User: The target is a CheW-like domain-containing protein from Spirochaetota.

Target sequence: MANAGGLNKKAKVENDDLLKLVTFQLGEELYGVEIMDVDQIVRVQDVRPIPNAPYYVEGIFNLRSEIIPVISLHKRFHIKKASLDEGDEFLGGFIIIKVENNKIGIIIDRVARVVDVKKEEIQPPPQMIAGIGAEYINGVARRDPGYLIILDIHRLFNPKELQKITNL

Starting minibinder: HEEEESESEREAYTLLMAKYLQGLVNQADEEGMTPDEVARFARRQAKIFGISPEVLDRALARLEKKYKDDPFAQEVIERLQ

Modelled complex:
Amino acid sequence: MANAGGLNKKAKVENDDLLKLVTFQLGEELYGVEIMDVDQIVRVQDVRPIPNAPYYVEGIFNLRSEIIPVISLHKRFHIKKASLDEGDEFLGGFIIIKVENNKIGIIIDRVARVVDVKKEEIQPPPQMIAGIGAEYINGVARRDPGYLIILDIHRLFNPKELQKITNL
Amino acid sequence: HEEEESESEREAYTLLMAKYLQGLVNQADEEGMTPDEVARFARRQAKIFGISPEVLDRALARLEKKYKDDPFAQEVIERLQ
């Protein structure tokens, strides 16, 4: 009999079969990135716009003498910002990710929580989900209710995109 | 489930809280906040996330090591311990 994933010694012995994700809301959907790719999480802060930057670059801000570009995935993927109840606006912020020795802030509507996701429960993305092409998505996992969309930050911020963002 | 909260889940929340604390410390330094003000925000965030004292202690230990030579961060950590 072939080993089932749940009964396989590999699946029971190693935490390597789990992805640890920071989850957050963009518009109506829940997204996740691997926690090891997250440098830090900061509260909403004003950014300084940069003339002639790509339209999805909101600007830059200083964080302990680092200059960090801030990206709107809402603009890049045409996602409508979520409406937050009054008093919940402080749950928004920037998730600062590390990609190829660069730090990039992603605007989020709300930090949600951290989850462990079994790699076996990650399904391939459809060709398009939430206005985002499958090439930017590692996969989807069912959550109740809805889905968790797992972003591939390395494809989202490939070397060409990083050049556009970091040459401001 | 409470009885089945795994070490993996505790480690994940430890990492999340540590990254949030890191952001609070760094952002507070830029905004000129006092260590007391930062500690109050950190406690509120820990409550919102349902962070246990054990998880908070683990997160503080990670921050303490990372910012060993940072007096501001150490003062914030001391107030949270």
């Amino acid at each position: 009999m072939a080993n089932a994933g749940g009964l396989n010694k590999k699946a029971k012995v190693e935490n390597d079969d789990l992805l640890k994700l920071v989850t957050f809301q963009l518009g109506e959907e829940l997204y996740g990135v691997e926690i090891m790719d997250v440098d830090q999480i900061v509260r909403v802060q004003d950014v300084r716009p940069i003339p002639n930057a790509p339209y999805y670059v909101e600007g830059i801000f200083n964080l302990r003498s680092e200059i960090i570009p801030v990206i709107s995935l809402h603009k890049r993927f045409h996602i409508k910002k979520a409406s937050l109840d009054e008093g919940d606006e402080f749950l928004g912020g920037f998730i600062i990710i590390k990609v190829e020795n660069n730090k990039i802030g992603i605007i989020i509507d709300r930090v949600a929580r951290v989850v462990d996701v079994k790699k076996e429960e990650i399904q391939p993305p459809p060709q398009m989900i939430a206005g985002i092409g499958a090439e930017y998505i590692n996969g989807v996992a069912r959550r109740d209710p809805g889905y968790l969309i797992i972003l591939d930050i390395h494809r989202l911020f490939n070397p060409k995109e990083l050049q556009k963002i970091t040459n401001l | 489930h409470e009885e089945e909260e795994s070490e993996s889940e505790r480690e994940a929340y430890t990492l999340l809280m540590a990254k949030y604390l890191q952001g609070l410390v760094n952002q507070a330094d830029e905004e000129g906040m006092t260590p007391d003000e930062v500690a109050r925000f950190a406690r509120r965030q820990a409550k919102i996330f349902g962070i246990s004292p054990e998880v908070l202690d683990r997160a503080l230990a990670r921050l303490e090591k990372k910012y060993k030579d940072d007096p501001f961060a150490q003062e914030v950590i001391e107030r949270l311990q």

Expert: All effects on binding are predictions from scoring modelled interfaces, so neither structures nor outcomes are measured.

User: What does Gln22Lys do in the binder's first helix?

Expert: Gln22 rests against the target's Gln40. With lysine the modelled interface improves, making this candidate the current lead. Lys22 keeps that contact and adds a salt bridge to target Asp39, which probably outweighs repulsion from the target's nearby Lys103.

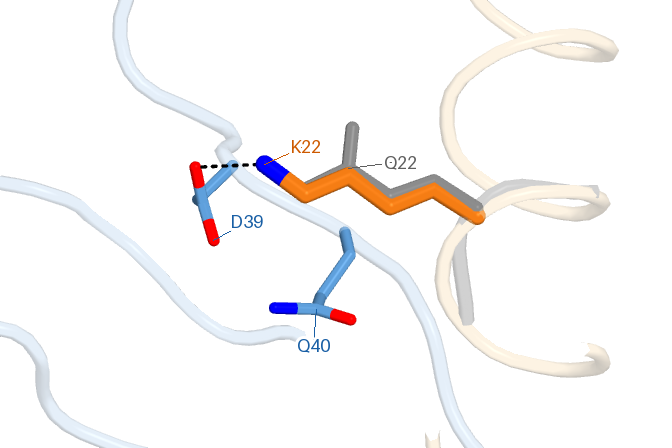
Gln22Lys beside Asp39 and Gln40, with the old side chain gray, the new one orange and target residues blue. In every panel, a dashed line is a polar contact in that particular model; the text goes by what most predictions agree on, which may be fewer bonds.

User: What about Ser8Thr with Asn26Lys?

Expert: Ser8 hydrogen-bonds to target Lys20 and Asp116, while Asn26 bonds to target Gln40 and Arg64 and lies against Leu63. Predicted binding is greatly reduced, and the lead stands. The binder cannot be placed reliably; disrupted hydrogen bonds are a plausible cause, but neither replacement can be singled out.

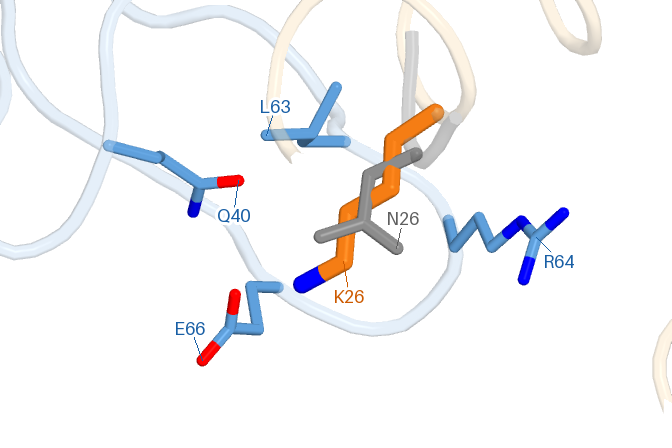
Asn26Lys with target Gln40, Leu63, Arg64 and Glu66.

User: And Tyr20Arg?

Expert: Tyr20, in the first helix, packs against target Ile41 and Val111. This candidate scores far below the current lead. Arginine retains only the Ile41 contact, and binder Phe49 displaces Ile48 as the partner of target Leu91. A charged group probably suits this hydrophobic patch poorly.

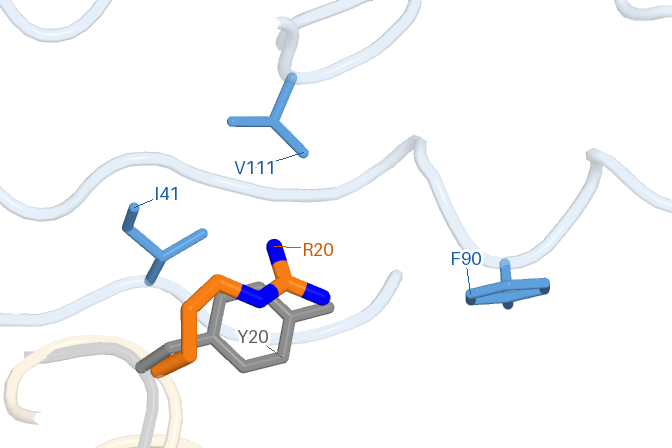
Tyr20Arg with target Ile41, Phe90 and Val111.

User: How does Leu21Ile with Phe49Trp fare?

Expert: Leu21 has no lasting target contact; Phe49, in the second helix, touches target Val111. Predicted binding is improved, and both replacements carry forward. Ile21 stays unengaged, while Trp49 keeps the packing and hydrogen-bonds to target Ala112's backbone. The indole NH, which phenylalanine lacks, may explain the gain despite lost salt bridges elsewhere, though its effect is not isolated.

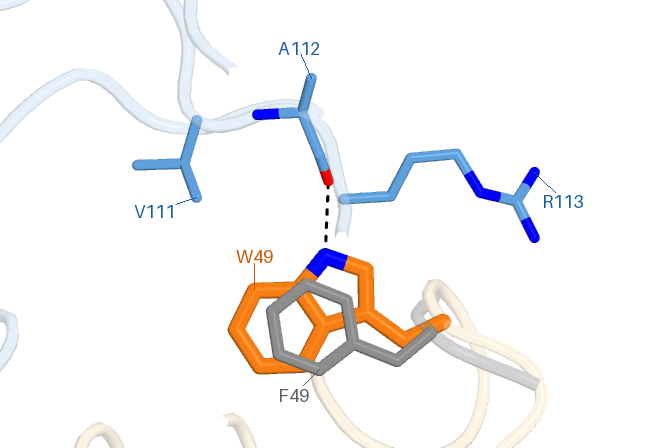
Phe49Trp with target Val111, Ala112 and Arg113.

User: What happens with Phe41Leu?

Expert: Phe41, in the second helix, leans on target Arg43. Predicted binding is essentially unchanged, so phenylalanine stays. Leucine reaches the same arginine, suggesting that this contact needs no aromatic ring.

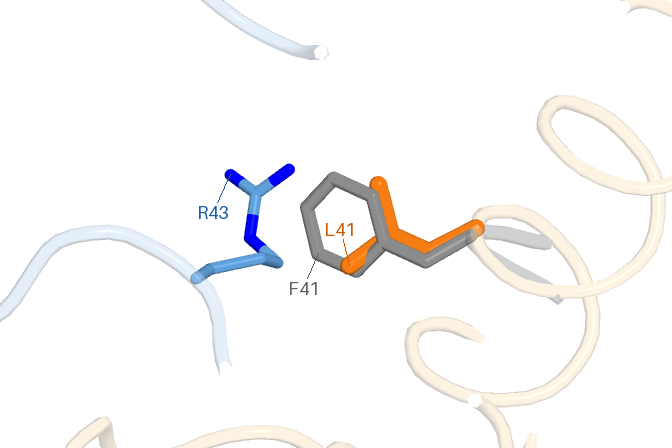
Phe41Leu beside target Arg43.

User: And Gly23Asn?

Expert: Gly23, in the first helix, just grazes target Gln40, Ile41 and Val42. The modelled interface deteriorates sharply, and glycine is retained. No dependable bound arrangement emerges, perhaps because the helix passes too close to the target strand to fit asparagine.

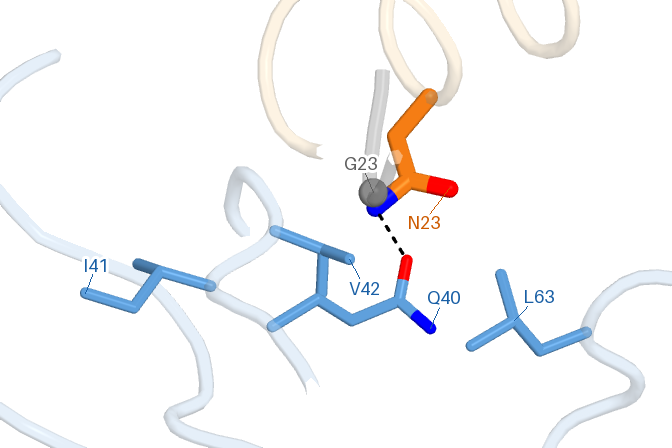
Gly23Asn with target Gln40, Ile41, Val42 and Leu63.

User: What about Gln45Met and Ile48Tyr in the second helix?

Expert: In the current lead, binder Gln45 only brushes target Leu91, and Ile48 has no consistent contact. The pair scores above that design and becomes the lead. Both new side chains pack against target Phe90 and Leu91; Met45 also touches target Val111, whose backbone hydrogen-bonds with Tyr48. Binder Arg44 gains a bond to target Gly87's backbone. Fuller coverage of the hydrophobic patch probably helps, though the credit cannot be divided.

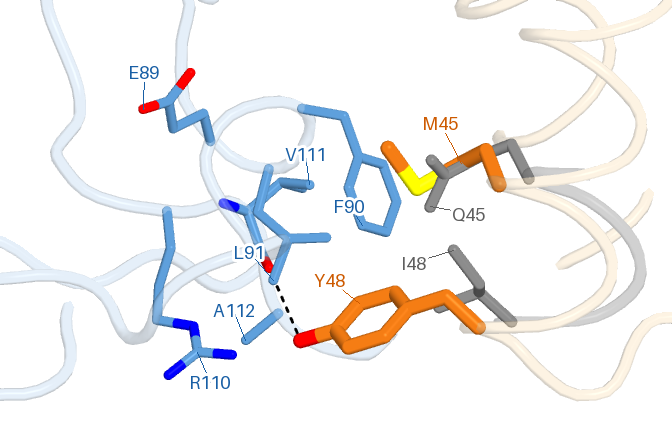
Ile48Tyr and Gln45Met with target Glu89, Phe90, Leu91, Arg110, Val111 and Ala112.

User: How about Tyr13Ser with Glu30Ser?

Expert: Tyr13 lies against target Val114 and bonds to its backbone; Glu30 hydrogen-bonds to target Asn62. The candidate scores about level with the lead, which stays. Both serines make only glancing contact, and binder Tyr48 loses its backbone bond. New packing by binder Leu16 and Trp49, against target Arg113 and Ala112 respectively, may compensate.

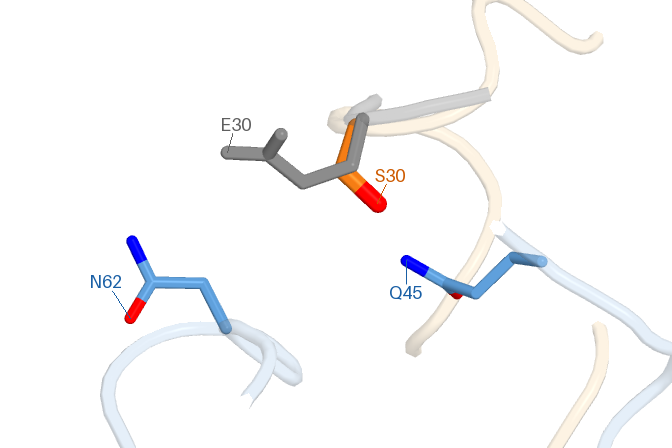
Glu30Ser with target Gln45 and Asn62.

User: What do Glu4Gly and Phe41Tyr do together?

Expert: Glu4 has no regular target partner, and Phe41 touches target Arg43. Predicted binding is about the same, so neither is kept. Gly4 is likewise unengaged and Tyr41 preserves the packing, which likely explains the tie.

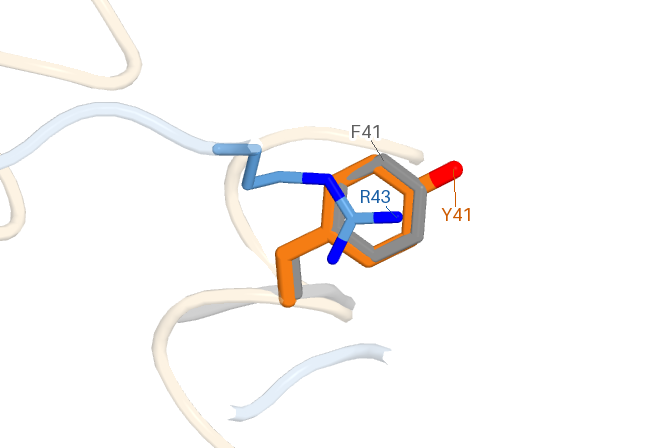
Phe41Tyr beside target Arg43.

User: And Phe41Tyr alone?

Expert: The starting contact is again Phe41 against target Arg43. The modelled interface holds steady, as does the lead. Tyrosine packs there too, its hydroxyl apparently adding nothing, which suggests Glu4Gly is also neutral.

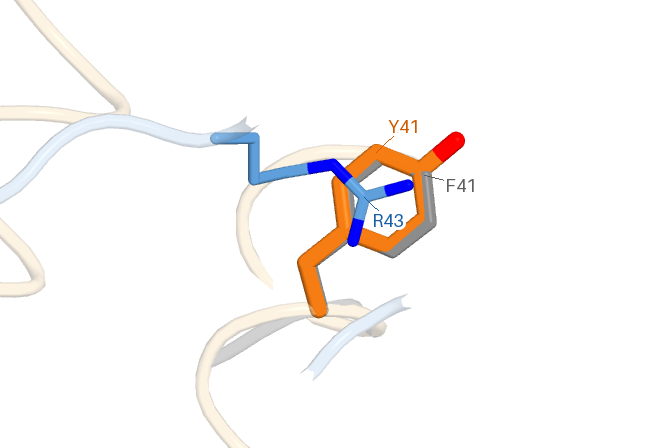
Phe41Tyr next to the target's Arg43.

User: What if Glu31Met accompanies Phe41Tyr?

Expert: Glu31, in the first helix, touches target Gln45, and Phe41 touches target Arg43. Predicted binding is effectively unchanged, and neither is adopted. Both contacts survive, although binder Glu30 loses its bond to target Asn62. The charge at position 31 seems dispensable.

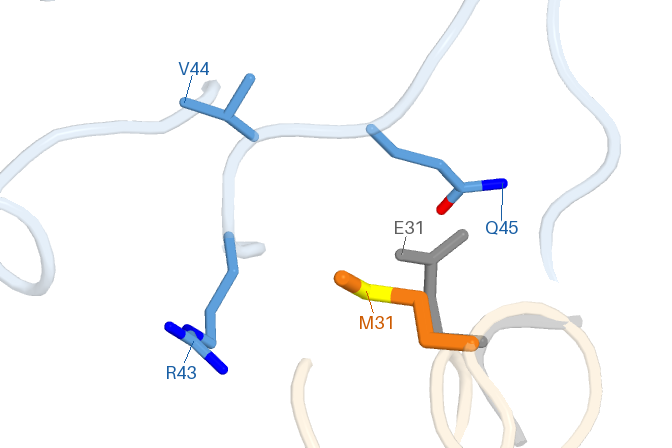
Glu31Met with target Arg43, Val44 and Gln45.

User: How does Leu16Phe with Val25Glu fare?

Expert: Leu16 sits against target Val22 and Val114, while Val25 skims target Arg64. The candidate scores below the current lead and is dropped. Phe16 additionally reaches target Ile41 and Val111, and Glu25 finds no stable partner. Among other shifts, binder Ala12 loses target Val114 and binder Arg44 loses target Gly87. The larger ring may nudge the binder aside, but the glutamate could also be responsible.

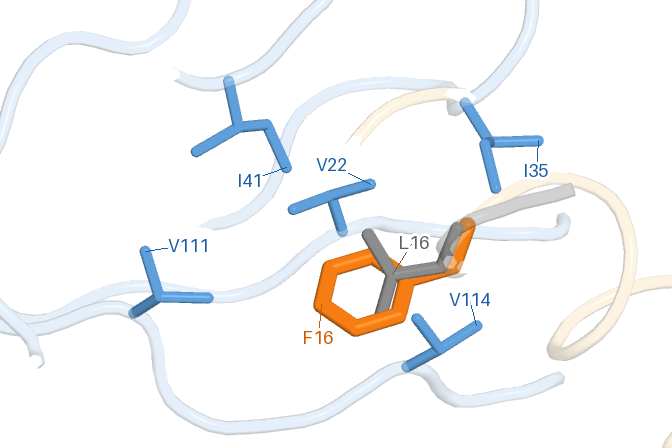
Leu16Phe with target Val22, Ile35, Ile41, Val111 and Val114.

User: What about Ser8Asn with Tyr67Thr?

Expert: Ser8 bonds to target Lys20 and Asp116; Tyr67, in the third helix, grazes target Arg64. Predicted binding hardly moves, leaving the lead in place. Asn8 only brushes those partners and target Leu18, while Thr67 makes no persistent contact. Serine's hydrogen bonds thus appear expendable, hinting that Asn26Lys drives the earlier loss.

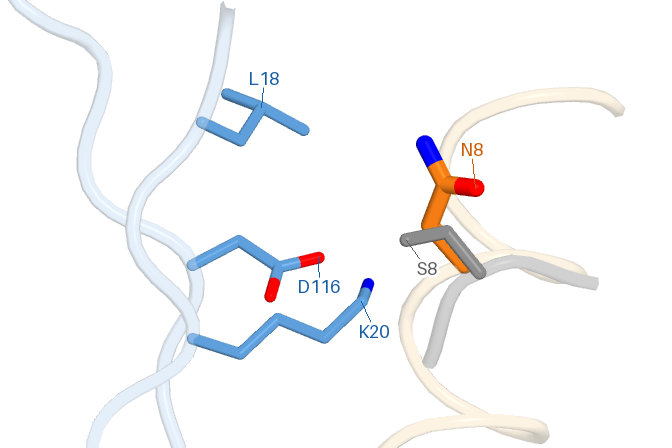
Ser8Asn with target Leu18, Lys20 and Asp116.

User: And Gln27Tyr with Arg44Leu?

Expert: Gln27 packs against target Val42 and Arg43, hydrogen-bonding to Arg43's backbone and to target Gln45. Arg44 touches target Phe90 and bonds to Gly87's backbone. The modelled interface deteriorates greatly, so the lead stays. Tyr27 rests on target Gln45 and Leu63, and Leu44 on Phe90, but those hydrogen bonds vanish, as does binder Glu30's. Their loss probably matters, though either replacement could dominate.

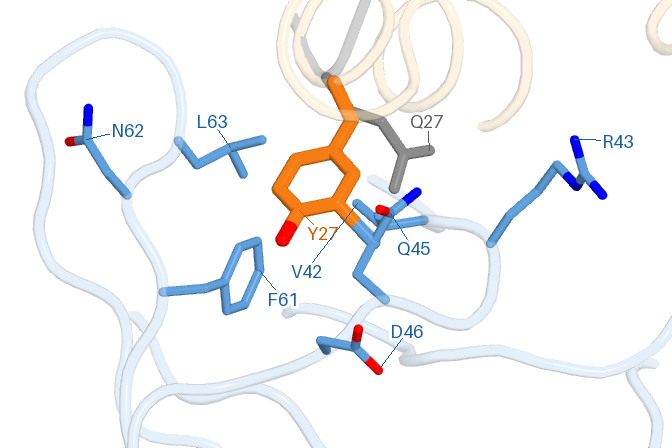
Gln27Tyr with target Val42, Arg43, Gln45, Asn62 and Leu63.

User: What happens with Glu30Tyr and Glu31Tyr?

Expert: Glu30 bonds to target Asn62, and Glu31 touches target Gln45. This candidate roughly matches the lead and is not carried forward. Tyr30 packs against target Gln45 and bonds to Asp46; Tyr31 meets target Arg43 and bonds to Val44's backbone. Binder Met45 and Tyr48 lose packing against target Val111 and Phe90 respectively, possibly cancelling the gains.

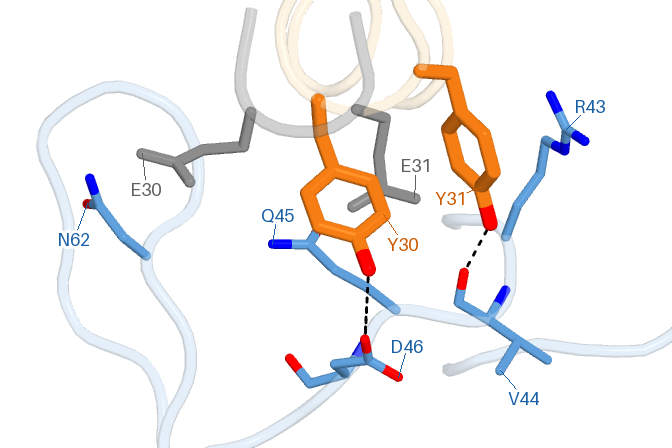
Glu30Tyr and Glu31Tyr with target Arg43, Val44, Gln45, Asp46 and Asn62.

User: Which design is best overall?

Expert: The one combining Leu21Ile, Gln22Lys, Gln45Met, Ile48Tyr and Phe49Trp. Its interface is confidently modelled, and predicted binding is greatly improved over the start.

Final sequence: HEEEESESEREAYTLLMAKYIKGLVNQADEEGMTPDEVARFARRMAKYWGISPEVLDRALARLEKKYKDDPFAQEVIERLQ

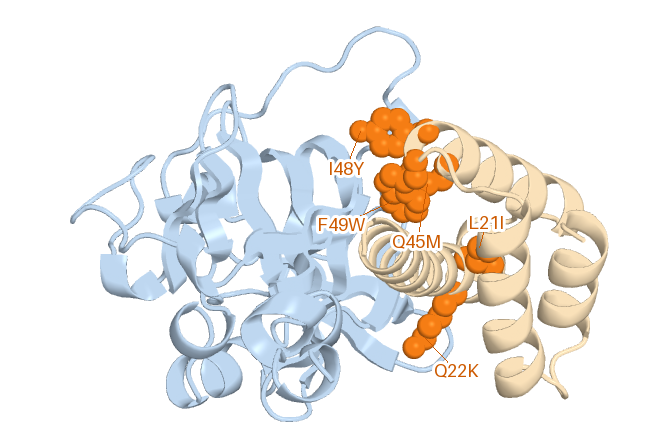
The final complex, with the target pale blue, the binder pale orange and changed side chains as orange spheres.

User: What does this target want from a binder?

Expert: On the second helix, the predictions favor large hydrophobic side chains over target Phe90, Leu91 and Val111: methionine at binder position 45, and aromatics able to hydrogen-bond to the backbone at 48 and 49. On the first helix, they favor tyrosine at 20 against target Ile41, a positive charge at 22 near target Asp39, and glycine at 23. Paired replacements suggest, less firmly, keeping leucine at 16, hydrogen-bonding amides at 26 and 27, and arginine at 44.

Binder positions 4, 13, 30, 31, 41 and 67 appear tolerant of the replacements tried, and extra contacts alone do not ensure better predicted binding. The predictions argue against arginine at 20, added bulk at 23, and trading the hydrogen bonds at 27 and 44 together for packing alone.